Scientist: What surface does this nanobody cover on its target, UPF0434 protein MCOL_V222778 from Mycobacteriales?

Target: MIDDALLSILVCPDDRGPLVLVGSEWLYNPRLRRAYRIEDGIPVLLIDEARDVGEEEHARIMAEGRPADPR

Starting nanobody: DVQLVESGGGLVHPGGSLRLSCAASGRTSSVHSMGWFRQAPGKDREFVAAILLSGGRTYYADSVQGRFTISRDNDKNSVYLQMNSLKPEDTAVYYCAASRLNVLASAEYYYDYWGRGTQVTVSS

Here is the predicted structure of the unmutated complex.
């Protein structure tokens, strides 16, 4: 489980921008629509391992209301 | 405060092997992952390999996959890079790097501590 302190310092390895925590398994870049997996509580921040997120999944993620900077 | 010291560099012929070592000292309990980067003259420093100190999970740059192996010895606060089937393009200064974060990452941004480097030269 990623705590708030760690999440606040994680950035996308591509654009260096903030990431959105999606459930307990993904760190999501809504700007590039790329998701990075969290495996056994460990962020895997590797550009080559990123998953591309389609427009429909993007909309669902954003509708869940947990953007990278919720405050 | 963590210090990293690399060793094991040298001159080898193509097809040869070298084993690099990196010893960490100081507040090593704060280090959760380590890796190797390399820099050839006139080029940007590039990622080579990383390892999580807990669990031992590894990741390699495509250019070295299958030829290089990163490993760790937590009792000695050390990581190693076994380099096999060396090529002239592997010629570089190899840097050990360490992170206070428990992440598997190829970007330099995540690494807080860096060694001074050890030269590896692969030449006929």
């Amino acid at each position: 489980m990623i705590d708030d302190a760690l999440l606040s310092i994680l950035v996308c390895p591509d654009d260096r921008g903030p990431l959105v925590l999606v459930g307990s398994e993904w760190l999501y870049n809504p700007r590039l629509r790329r998701a990075y997996r969290i495996e056994d509580g460990i962020p895997v921040l590797l550009i080559d391992e990123a998953r591309d997120v389609g427009e429909e999944e993007h909309a669902r993620i954003m509708a869940e209301g947990r953007p990278a900077d919720p405050r | 405060d963590v210090q990293l010291v690399e060793s094991g560099g040298g001159l080898v012929h193509p097809g040869g092997s070298l084993r690099l070592s990196c010893a960490a000292s100081g507040r090593t309990s704060s280090v959760h992952s380590m890796g190797w980067f390399r820099q050839a003259p006139g080029k940007d420093r590039e990622f080579v390999a990383a390892i999580l100190l807990s669990g031992g999970r590894t990741y390699y740059a495509d250019s070295v996959q299958g030829r290089f192996t990163i490993s760790r010895d937590n009792d000695k606060n050390s990581v190693y890079l076994q380099m096999n089937s060396l090529k002239p393009e592997d010629t570089a200064v190899y840097y050990c790097a360490a992170s206070r974060l428990n992440v598997l990452a190829s970007a330099e941004y995540y690494y807080d501590y860096w060694g001074r480097g050890t030269q590896v030269t692969v030449s006929s």

Colleague: A largely hydrophobic patch spanning I9 to R16 and a strand and loop from I42 to L46, bordered by acidic E39 and D48. Every structure and outcome here comes from prediction, not measurement. Numbering runs sequentially along each chain, without an antibody scheme.

Scientist: The first candidate carries L101->I/V103->N/L104->I in CDR3. How does it fare?

Colleague: It ranks worse than the start. The original residues touch target I9 and P43, and binder L104 forms backbone hydrogen bonds with P43 and L45. The candidate cannot be placed reliably. Polar asparagine may suit this greasy patch poorly, but no mutation is isolated.

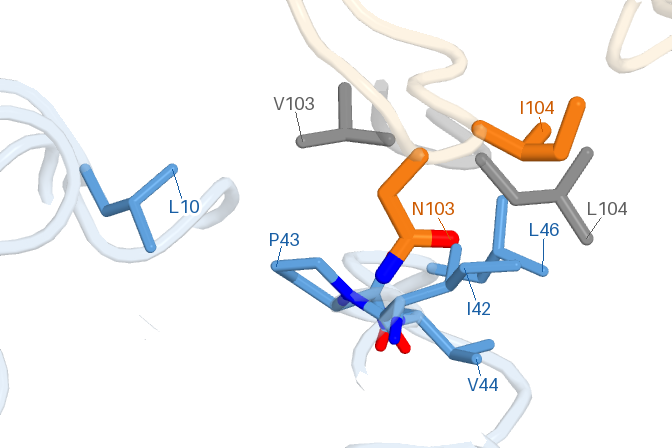
V103->N and L104->I overlaid on the earlier pose near target P43 and V44, with old side chains gray, new ones orange and target residues blue. Each close-up shows one of several predicted models, with close polar atoms joined by dashes; a bond that most other predictions lack is treated as absent in the text.

Scientist: And Y110->E, also in CDR3?

Colleague: Predicted binding is weaker. The tyrosine rests against target L10 and L45 and hydrogen-bonds to the V11 backbone. Glutamate leaves the pose uncertain, probably because a charge replaces a ring among hydrophobic neighbors.

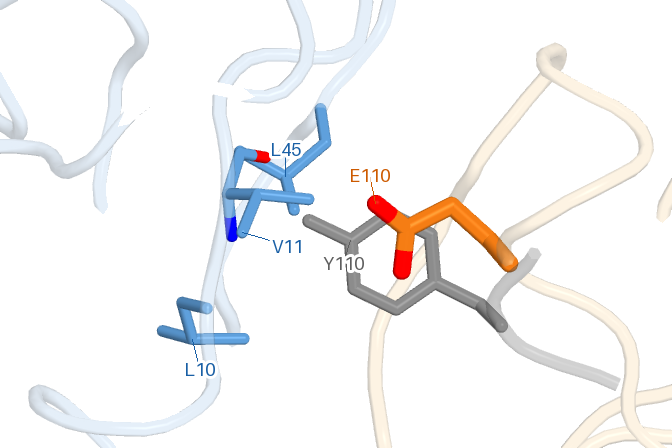
Y110->E beside target L10, V11 and L45.

Scientist: What about Y59->F in CDR2?

Colleague: It is expected to hurt. The tyrosine lies against target L46, and with phenylalanine no dependable pose emerges. Only a hydroxyl is lost, and that contact doesn't explain the drop.

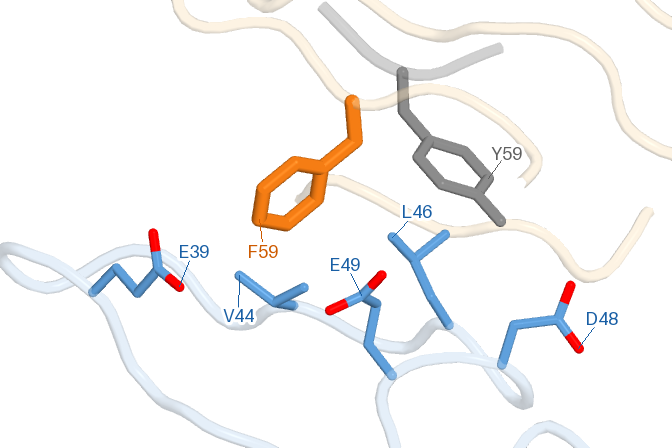
Y59->F near target L46, D48 and E49.

Scientist: R57->Y/Y59->L, both in CDR2?

Colleague: Computed binding goes down, and the placement is doubtful. The pair removes the arginine that forms a salt bridge with target E39 and the ring beside L46. Either loss could matter.

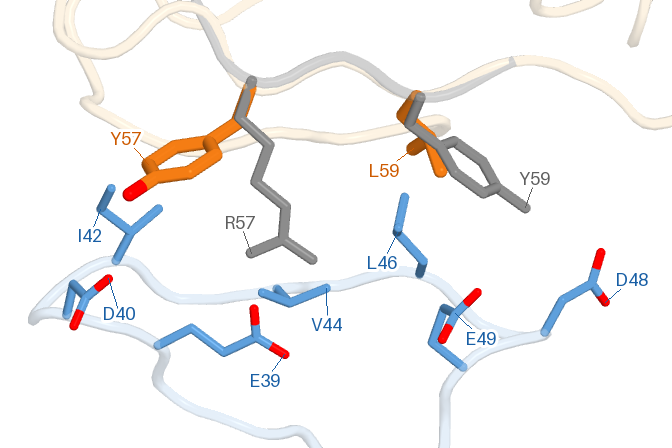
R57->Y and Y59->L overlaid on the earlier pose near target E39 and L46.

Scientist: How about L104->E/S106->I/Y110->V in CDR3?

Colleague: This ranks worse, with no trustworthy pose. Binder S106 only grazes target L45 and L46, whereas L104 and Y110 are closely engaged. Adding charge at one and removing the ring at the other may be the cost.

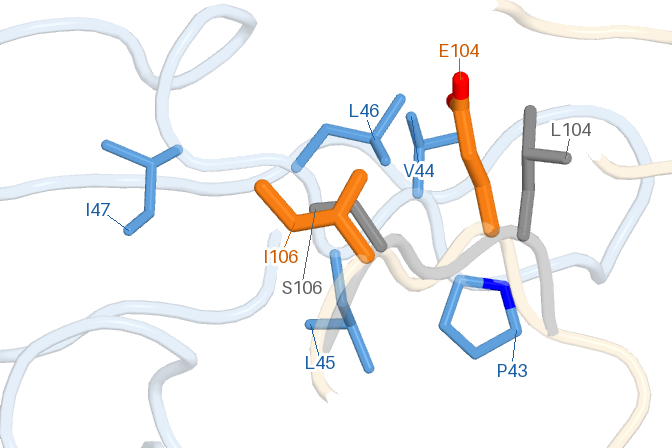
L104->E and S106->I overlaid on the earlier pose along target P43 to I47.

Scientist: V103->I by itself?

Colleague: Predicted binding weakens. The valine sits against target P43, while the isoleucine candidate has no settled position. Perhaps there is little room for an extra carbon.

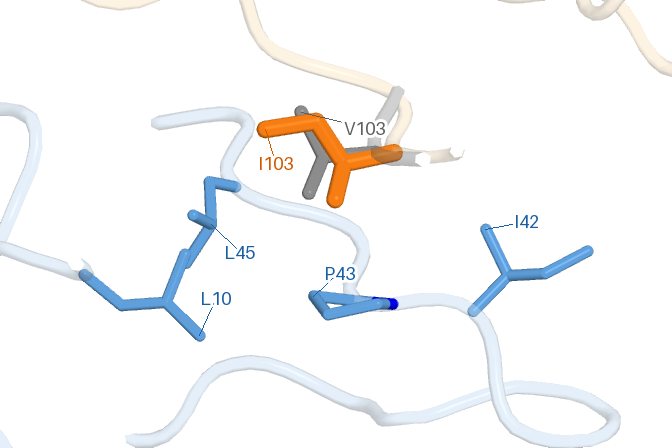
V103->I near target I42, P43 and L45.

Scientist: What does A105->S/S106->E do in CDR3?

Colleague: Computed binding goes up sharply, making this the incumbent. Both original residues merely brush target L45 and L46. Now S105 touches L45 and E106 touches I47, each hydrogen-bonding to its partner's backbone. Binder R57 also reaches V44, and V103 reaches L45. Exposed backbone plausibly gives polar residues a foothold on a hydrophobic surface, though the credit belongs to the pair.

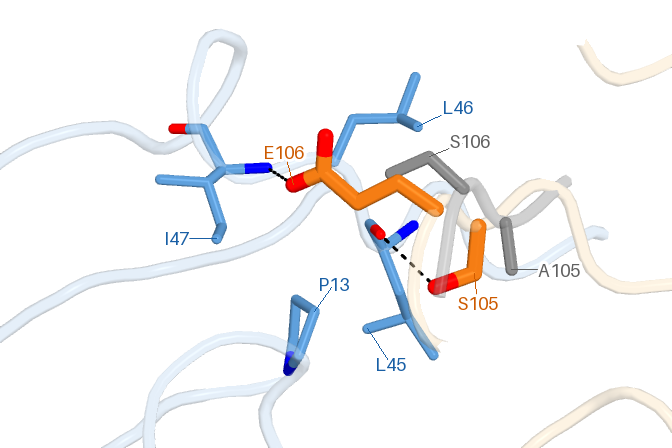
A105->S and S106->E beside target L45, L46 and I47.

Scientist: Next, S99->I in CDR3?

Colleague: It is expected to help and is carried forward. Neither serine nor isoleucine keeps in contact with the target. Elsewhere, binder L101 gains target L6 and N102 gains I42, while V103 loses L45. The effect may be indirect, through the loop's shape.

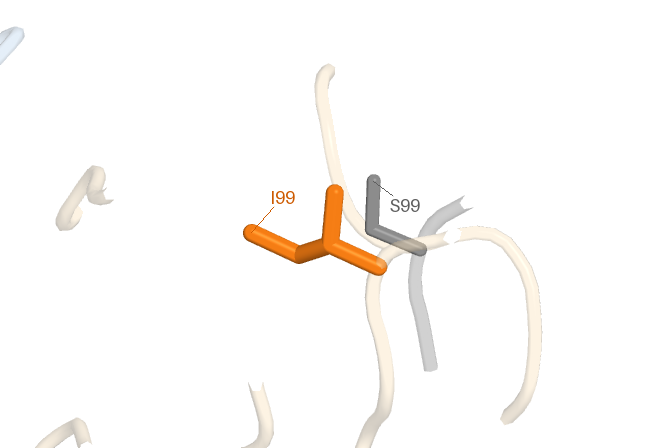
S99->I, with no target residue near enough to draw.

Scientist: And N102->W/L104->W/Y109->E?

Colleague: Predicted binding is much weaker. In the incumbent, N102 touches target I42, L104 adds L46 to its backbone pairing, and Y109 lies against V11 and R16 while hydrogen-bonding to the I9 backbone. The candidate's pose is unreliable. The tryptophans may crowd the interface, or the lost ring may matter.

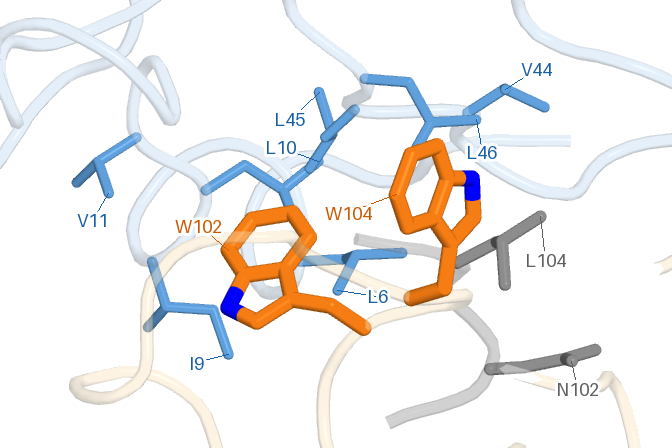
N102->W and L104->W overlaid on the earlier pose near target L10, V44 and L46.

Scientist: N102->G/S105->F/Y110->R?

Colleague: It ranks far worse and cannot be positioned with confidence. It replaces the residues touching target I42, bonding to the L45 backbone, and covering L10, V11 and L45. Any of these changes could contribute.

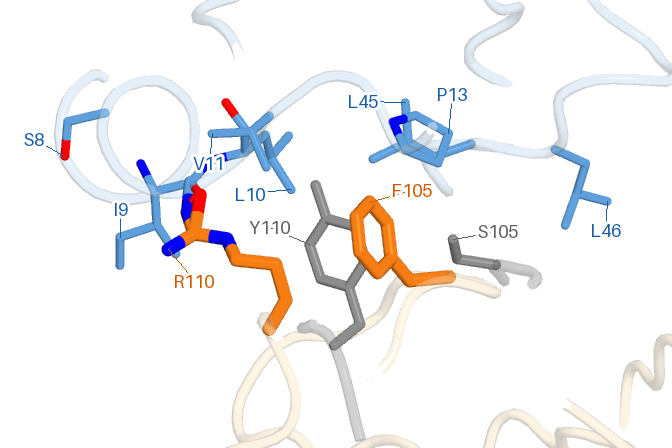
S105->F and Y110->R near target L10, V11 and L45.

Scientist: What about L52->V/R100->G/Y109->F, across CDR2 and CDR3?

Colleague: Predicted binding is stronger, and this becomes the incumbent. Binder F109 gives up the hydrogen bond to target I9, keeps V11 and R16, and adds P13, a natural partner for an aromatic ring. V52 only skims I42, which leucine rested against, and N102 loses I42 too. Position 100 has no lasting contact before or after. The ring's fit may outweigh the losses, but glycine could also reshape the loop.

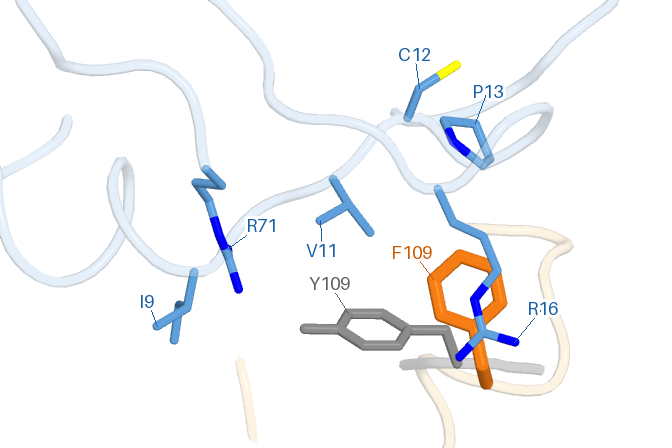
Y109->F beside target V11, P13 and R16.

Scientist: Then L104->A/S105->N/Y110->S?

Colleague: Computed binding falls steeply, leaving the pose unresolved. The incumbent's residues here engage target L10, V11, P43, L45 and L46. Alanine and serine offer much less hydrophobic surface, a likely cost, though the asparagine may contribute.

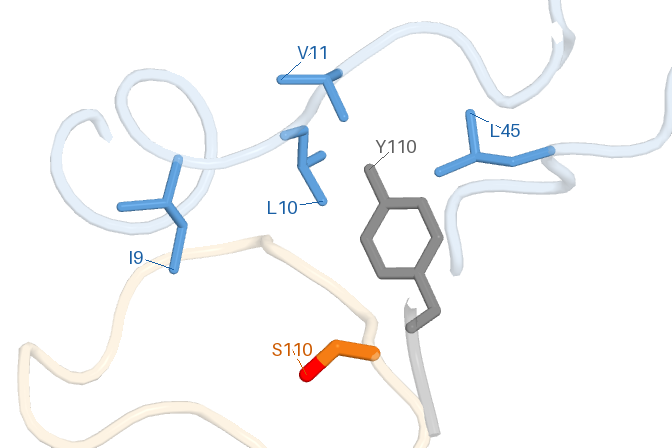
Y110->S overlaid on the earlier pose near target L10, V11 and L45.

Scientist: S54->Y in CDR2 with L104->I?

Colleague: That ranks worse. Position 54 loses its faint touch on target I42. Binder I104 keeps the backbone pairing but leans on V44 instead of L46, which framework F47 now touches. R57 loses a salt bridge to target E49, gains one to D40 and rests against E39. Y59 loses a hydrogen bond to D48, and Y110 loses its side-on contact with V11. The interface seems to shift, through either mutation or both.

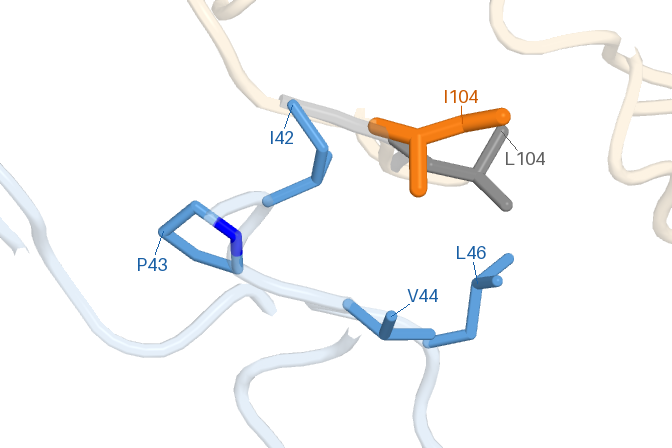
L104->I beside target P43, V44 and L46.

Scientist: Y110->K alone?

Colleague: It is expected to hurt badly, and no reliable pose remains. A flexible, charged lysine presumably cannot replace the ring's broad contact with target L10, V11 and L45.

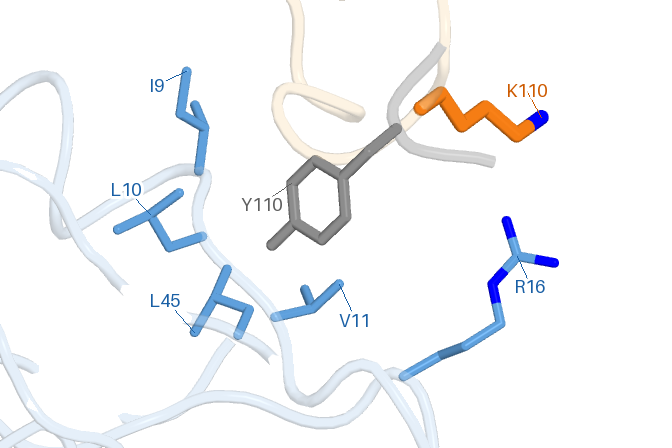
Y110->K overlaid on the earlier pose near target L10, V11 and L45.

Scientist: And Y110->G?

Colleague: Predicted binding is far weaker, with the placement uncertain. Glycine adds no charge but leaves nothing to cover those same residues. Alongside glutamate and lysine, it suggests that losing the tyrosine itself is costly.

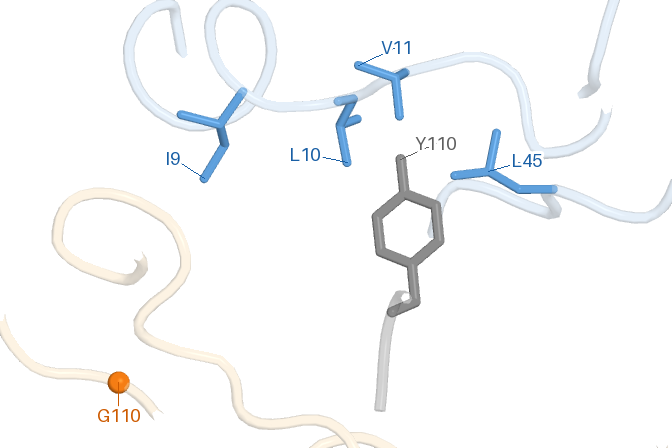
Y110->G overlaid on the earlier pose near target L10, V11 and L45.

Scientist: Y59->E?

Colleague: Computed binding goes down a long way. The tyrosine touches target L46 and E49 and hydrogen-bonds to D48. Glutamate keeps L46 but loses that bond and puts negative charge near E49, while binder E106 now lies near D48. Repulsion is plausible, and the earlier phenylalanine result hints that the hydroxyl matters too.

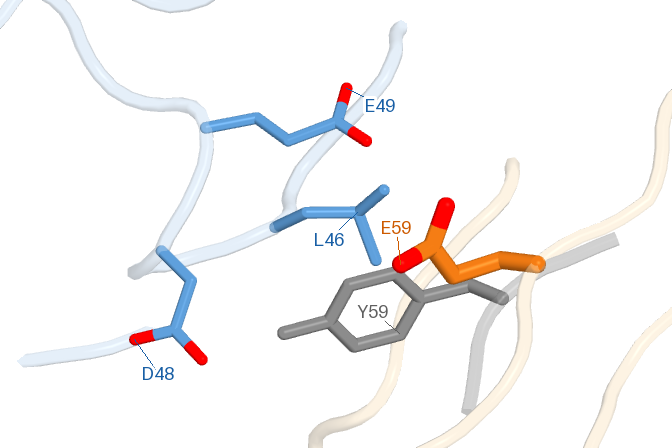
Y59->E beside target L46, D48 and E49.

Scientist: Which design is best overall?

Colleague: The one carrying L52->V/S99->I/R100->G/A105->S/S106->E/Y109->F. It ranks far better than the start, with a confidently predicted interface.

Final nanobody: DVQLVESGGGLVHPGGSLRLSCAASGRTSSVHSMGWFRQAPGKDREFVAAIVLSGGRTYYADSVQGRFTISRDNDKNSVYLQMNSLKPEDTAVYYCAAIGLNVLSEAEFYYDYWGRGTQVTVSS

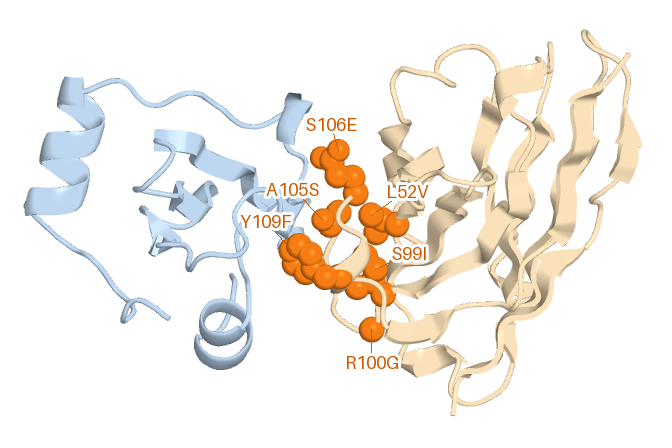
The final complex, with the target pale blue, the binder pale orange and side chains that differ from the start as orange spheres.

Scientist: So what does this target want from a binder?

Colleague: The predictions favor a CDR3 that combines hydrophobic contact with hydrogen bonds to the target's backbone. Binder L101 covers target L6 and I9, a compact V103 meets P43, and L104 pairs with the strand. S105 and E106, introduced together, bond to the backbone of L45 and I47. Aromatic F109 lies over V11, P13 and R16, and Y110 over L10, V11 and L45. At the acidic edge, the favored design keeps positive R57 for E39 and E49, and Y59 for L46 and D48.

The predictions argue against charged or tiny residues at binder position 110, extra bulk at 103, and glutamate or phenylalanine at 59. Every candidate replacing L104 also ranks worse, though always with other mutations present.